# Nanobody substitutions against a RelE/ParE family toxin

The target is a type II toxin-antitoxin system RelE/ParE family toxin from a Candidatus Bathyarchaeota archaeon.

Target sequence: MGKAKYSLAVTKRFKKSFEKLPKDVQERVYEKLILLLENPHLGIRLRGELSGLYRLRVGDYRVIYAIDKEKRLIVLLDVGHRRRIY

Starting nanobody, numbered sequentially along the chain: QVQLQESGGGLVQPGGSLRLSCAASGRTSNTYAVSWFRQAPGKEREFVATAILALGTTFYADSVQGRFTVSRDNAKNTVYLQMNSLKPEDTAVYYCAITVEVSEGIFTAYWGQGTQVTVSS

All structures and effects on binding here are computed predictions, and none has been measured.

## CDR3 and the neighbouring loops

Binder S35 in CDR1 grazes target I34, while T108 in CDR3 packs against and hydrogen-bonds to target S7. Does S35L+T108M leave the predicted affinity intact?

Prediction: No, it drops sharply, and the starting nanobody remains the working design. The mutant finds no reliable binding position. Methionine lacks threonine's hydroxyl and leucine needs more room than serine, so either substitution could be responsible.

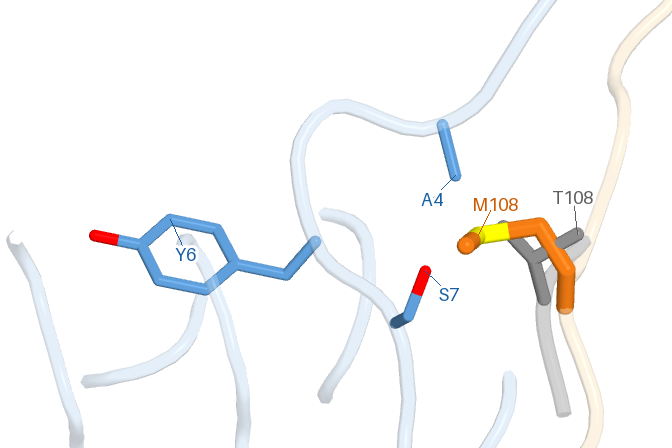
T108M overlaid on the starting pose, with the old side chain gray, the new one orange and target A4, Y6 and S7 blue. Only one of the repeated predictions is pictured each time, with dashes for its possible hydrogen bonds; only those that persist from model to model count as bonds in the text.

Binder T57 in CDR2 brushes target E27, and I106 in CDR3 rests on target A9. How would T57L+I106V change the modelled interaction?

Prediction: It would weaken it greatly. No convincing complex forms. Valine may cover A9 less well, but its effect cannot be separated from the leucine's.

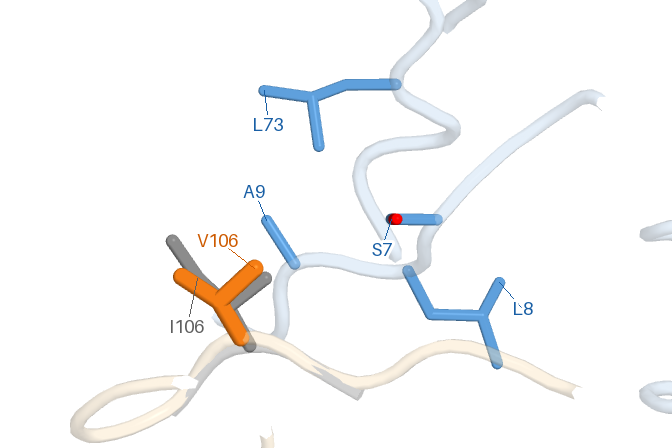
I106V overlaid on the starting pose near target S7, L8, A9 and L73.

Binder V100 in CDR3 has no persistent contact with the target. What impact does V100I have on computed binding strength?

Prediction: Binding strength increases greatly, and this mutant becomes the working design. I100 makes no persistent contact either. Binder T99 now packs on target I34, while binder T108 stops packing on target S7 but keeps its hydrogen bond. The extra carbon may help shape CDR3, though the contacts do not establish this.

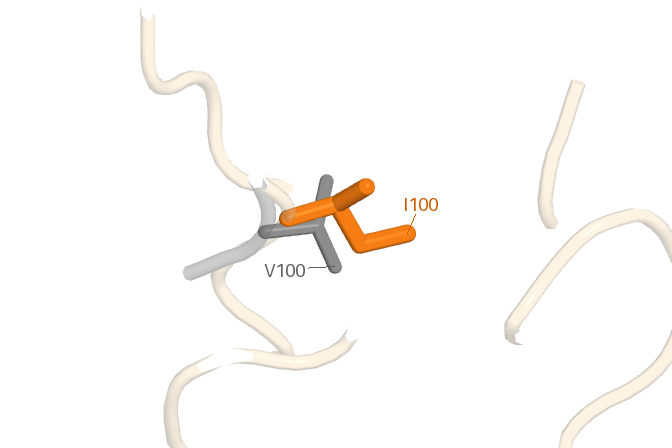
V100I, with no target residue close enough to be drawn.

## Around target K3 and E27

Binder Y110 in CDR3 lies against target K3. Does Y110V favour or disfavour binding in the model?

Prediction: It strongly disfavours binding. V110 has no lasting target contact, and the binder also loses T99's packing on target I34 and T108's hydrogen bond to target S7. A broad ring suits lysine's long hydrocarbon stem, which valine is probably too short to cover.

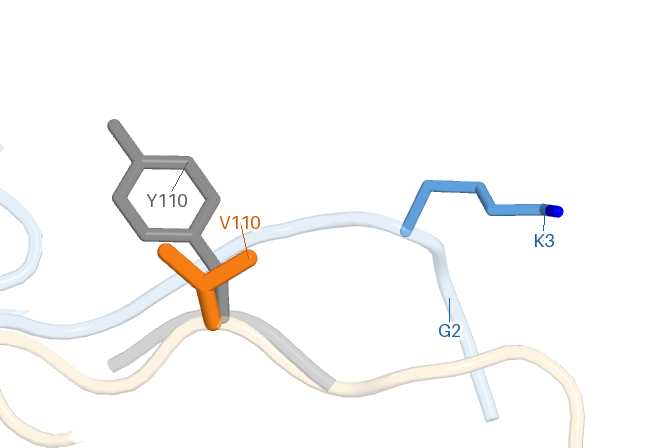
Y110V beside target G2 and K3.

Binder F59 in CDR2 packs on E27 of the target helix. Is F59V expected to improve or spoil binding?

Prediction: It spoils it considerably. The nanobody docks differently, with V59 against target Y30 and I34. The ring may help settle the original orientation, and the new hydrophobic contacts apparently do not compensate.

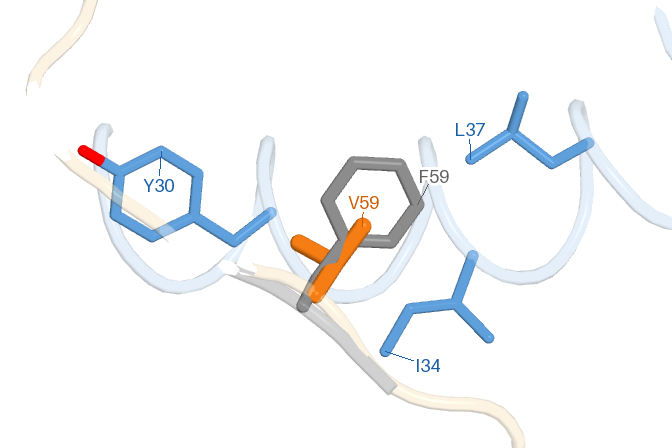
F59V near target Y30, I34 and L37, with the old binder overlaid on the mutant's pose.

The working design still has Y110 against target K3. Would you expect Y110R to loosen its hold?

Prediction: Yes, it loosens. R110 still packs on K3, and binder T108 trades its hydrogen bond to target S7 for packing. Arginine's length may replace some of the ring's surface, but it puts a positive charge beside a lysine.

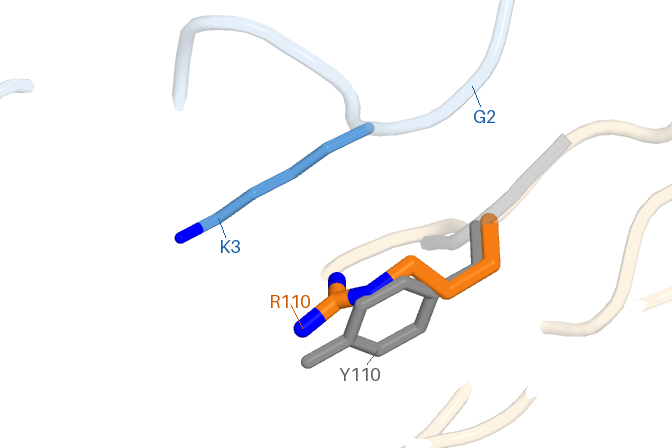
Y110R beside target G2 and K3.

Does Y110N, at the same contact with target K3, preserve the predicted affinity?

Prediction: No, it falls steeply. N110 hydrogen-bonds to target K5 instead. Binder T99 leaves target I34, and the hydrogen bonds from binder T108 to target S7 and from binder A109 to the target A4 backbone disappear. The tyrosine seems to support the neighbouring stretch of CDR3 in a way that a small polar residue cannot.

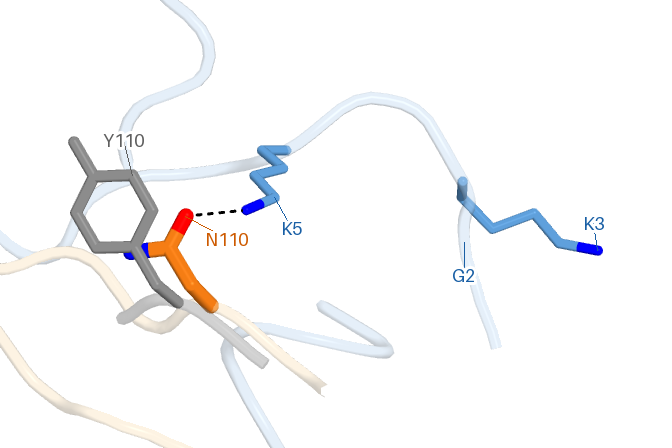
Y110N near target G2, K3 and K5.

## The target helix and adjoining strand

In the working design, binder T57 packs on target K23, and binder I106 on target A9. Binder T99 in CDR3 hydrogen-bonds to target Y30 and touches target I34. How would T57F+T99V+I106D alter the modelled interaction?

Prediction: It would weaken it severely. The mutant has no dependable docking position. Valine removes a hydrogen-bonding hydroxyl, aspartate brings charge to a nonpolar contact and phenylalanine adds bulk. Any of these might contribute.

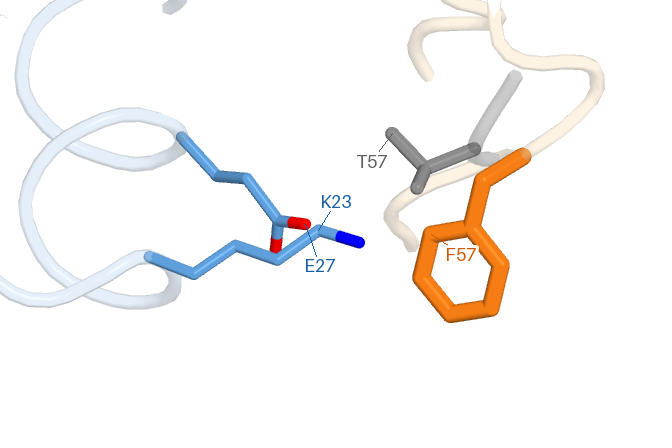
T57F overlaid on the working design's pose near target K23 and E27.

Binder A33 in CDR1 sits against target Y30, and binder F59 against target E27. What does A33Y+F59S do to computed binding strength?

Prediction: Binding strength decreases. Both new residues keep those partners, and binder A109 gains target I34. However, binder Y32 loses its packing on target Y30, and binder T99 its packing on I34. Crowding by Y33 and the loss of the F59 ring are both plausible causes.

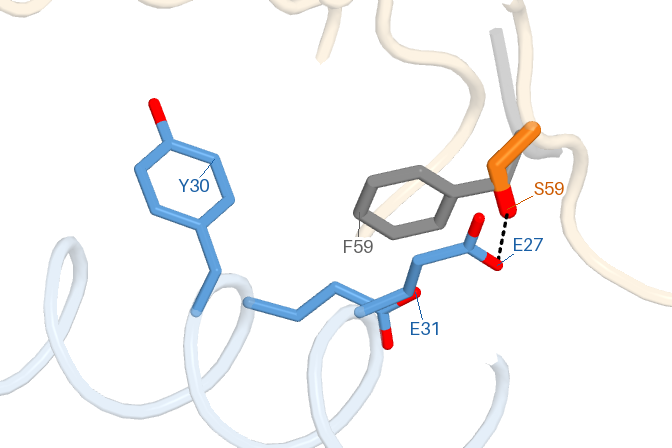
F59S near target E27, Y30 and E31.

Binder A33 packs on target Y30, which I52 in CDR2 only just reaches. Does A33W+I52Y favour or disfavour predicted binding?

Prediction: It heavily disfavours binding. W33 packs on Y30, but Y52 makes no consistent target contact and binder Y32 loses its packing on Y30. Two added rings may be more than this space accommodates.

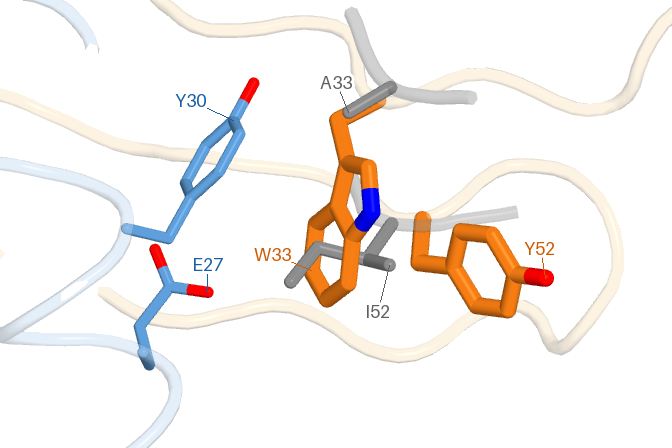
A33W+I52Y near target E27 and Y30.

With binder A33 on target Y30 and binder T108 hydrogen-bonded to target S7, is A33I+T108Y expected to improve or spoil binding?

Prediction: It spoils it badly, leaving no credible binding arrangement. Both substitutions enlarge small interface residues, so crowding is plausible, but neither is tested alone.

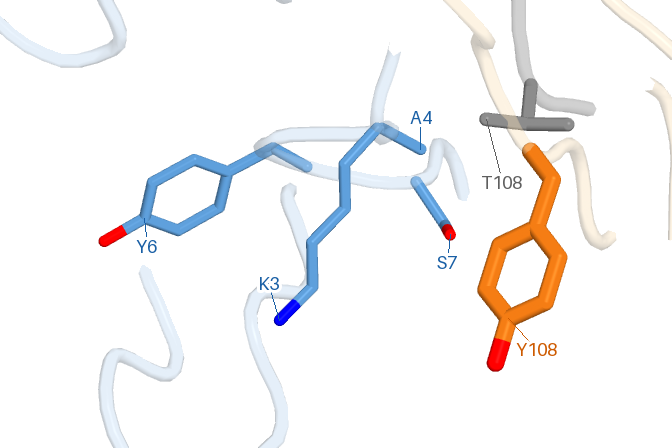
T108Y near target K3, A4, Y6 and S7.

## CDR3 along the target's N-terminal segment

Binder G105 forms a backbone-to-backbone hydrogen bond with target V10. Would you expect G105D to loosen the hold?

Prediction: Yes, by a lot. The nanobody shifts, and D105 gives up the V10 bond to pack on target T11 and hydrogen-bond to the target K12 backbone. Binder F59 gains target Y30, but binder T99 loses target I34 and binder W111 loses target M1. Aspartate's polar side chain may pull the loop away from its strand pairing.

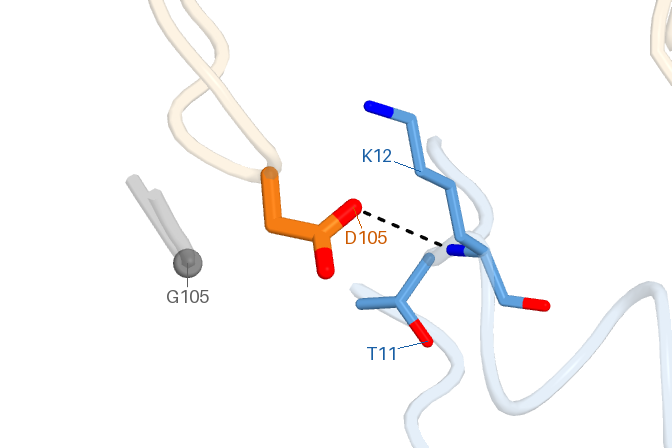
G105D near target T11 and K12, with the old binder overlaid on the mutant's pose.

Binder V34 in CDR1 has no regular target contact, while G105 and A109 in CDR3 pair through their backbones with target V10 and A4, respectively. Does V34A+G105A+A109V leave the predicted affinity unchanged?

Prediction: No, affinity increases, and all three substitutions enter the working design. Both backbone bonds survive, and A34 stays clear of the target. V109 adds packing on target I34 and L37, while binder T108 gains target K3 and binder T99 loses target I34. Valine's fit against the hydrophobic helix face is an attractive explanation, although this mutant does not isolate it.

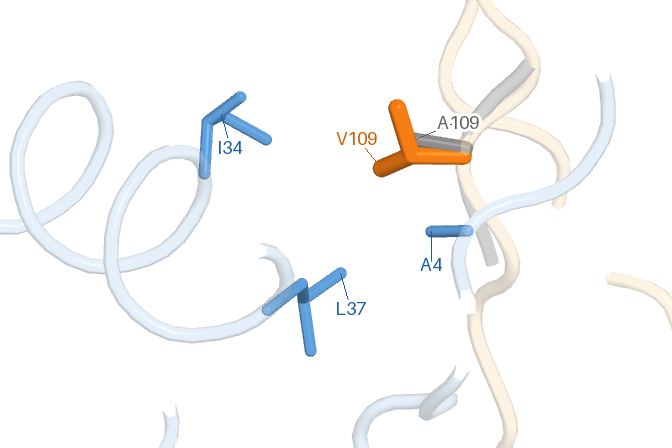
A109V near target A4, I34 and L37.

Binder E104 in CDR3 has no sustained target contact, and A105 holds the backbone bond to target V10. How would E104I+A105G affect the modelled interaction?

Prediction: It would strengthen it, and this mutant becomes the working design. The restored glycine keeps the V10 bond, and I104 likewise has no sustained contact. The contacts therefore do not explain the gain, which could come from either substitution.

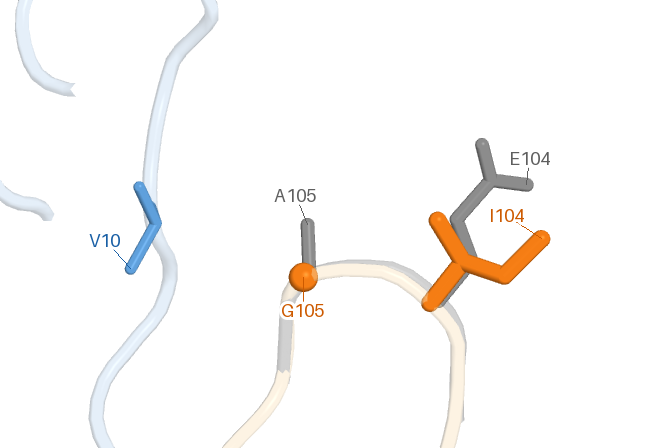
E104I+A105G near target V10.

Binder Y110, now next to V109, still packs on target K3. What impact does Y110N have on computed binding strength in this setting?

Prediction: Binding strength decreases sharply. N110 does pack on K3 here, but binder T108 loses its hydrogen bond to target S7, as with every replacement of Y110. Merely touching K3 appears insufficient, and the ring may also position its neighbours.

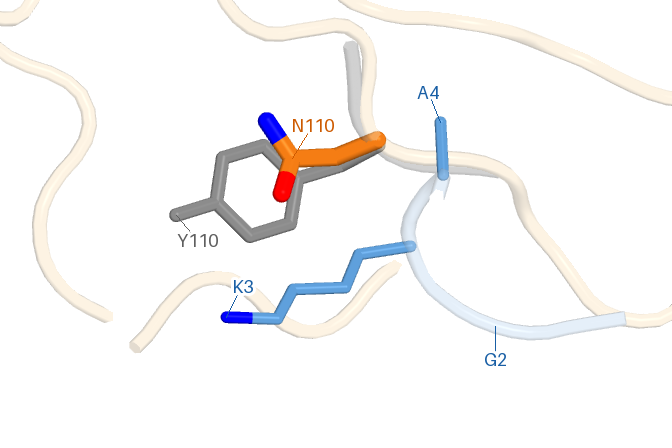
Y110N near target G2, K3 and A4.

## CDR1 beside target Y30

Binder Y32 packs on target Y30. Does Y32F favour or disfavour binding in the model?

Prediction: It does neither appreciably, and the working design keeps Y32. F32 retains the packing, which suggests that the hydroxyl adds little here.

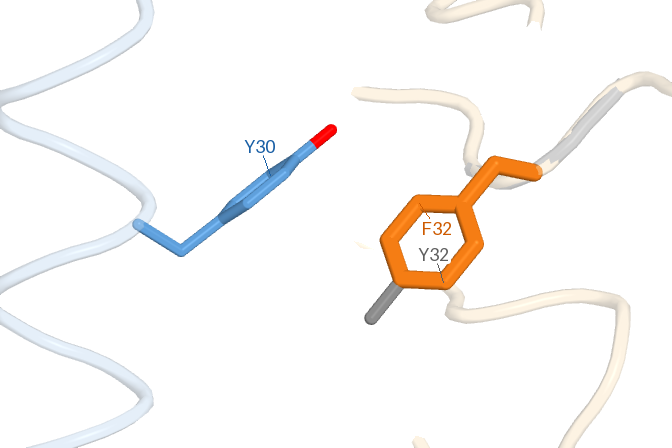
Y32F beside target Y30.

## What the target wants from a binder

The best design overall carries V34A+V100I+E104I+A109V and is predicted to bind much more strongly than the starting nanobody.

Final sequence: QVQLQESGGGLVQPGGSLRLSCAASGRTSNTYAASWFRQAPGKEREFVATAILALGTTFYADSVQGRFTVSRDNAKNTVYLQMNSLKPEDTAVYYCAITIEVSIGIFTVYWGQGTQVTVSS

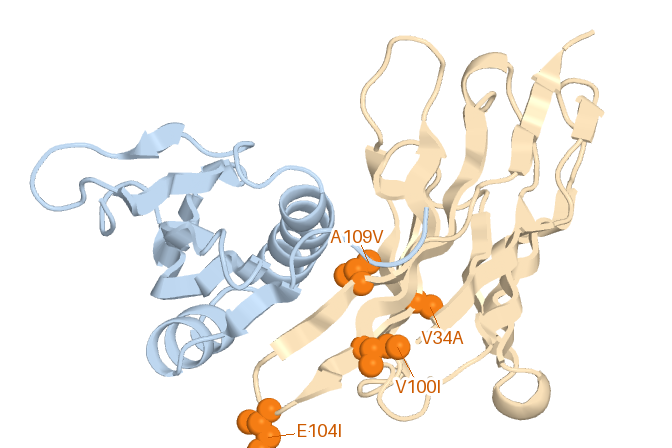
The whole final complex, with the target pale blue, the binder pale orange and side chains that differ from the start as orange spheres.

The predictions favour a CDR3 that pairs with the target's N-terminal backbone: binder G105 with V10, F107 with L8, V109 with A4 and framework W111 with G2. Along this stretch, the preferred binder has a small residue at 105, hydrophobic I106 and F107 over target A9 and V10, and T108's hydroxyl at target S7. Tyrosine at 110, against target K3, outperforms valine, arginine and asparagine.

On the target helix, the favoured design covers I34, L35 and L37 with hydrophobic side chains from binder F37, V109 and W111, while binder F47 rests on target E31. Target Y30 meets a ring at binder position 32, a small A33 and the hydroxyl of T99. Binder F59 spans target E27 and Y30. Of these, the framework residues are never varied. Away from direct contact, isoleucine at binder position 100 is strongly favoured, whereas A34 and I104 are supported only in combination.

The predictions argue against removing the rings at binder positions 59 and 110 or placing aspartate at 105. Added bulk at 33 or 108 also looks unfavourable, though that evidence comes only from combined substitutions.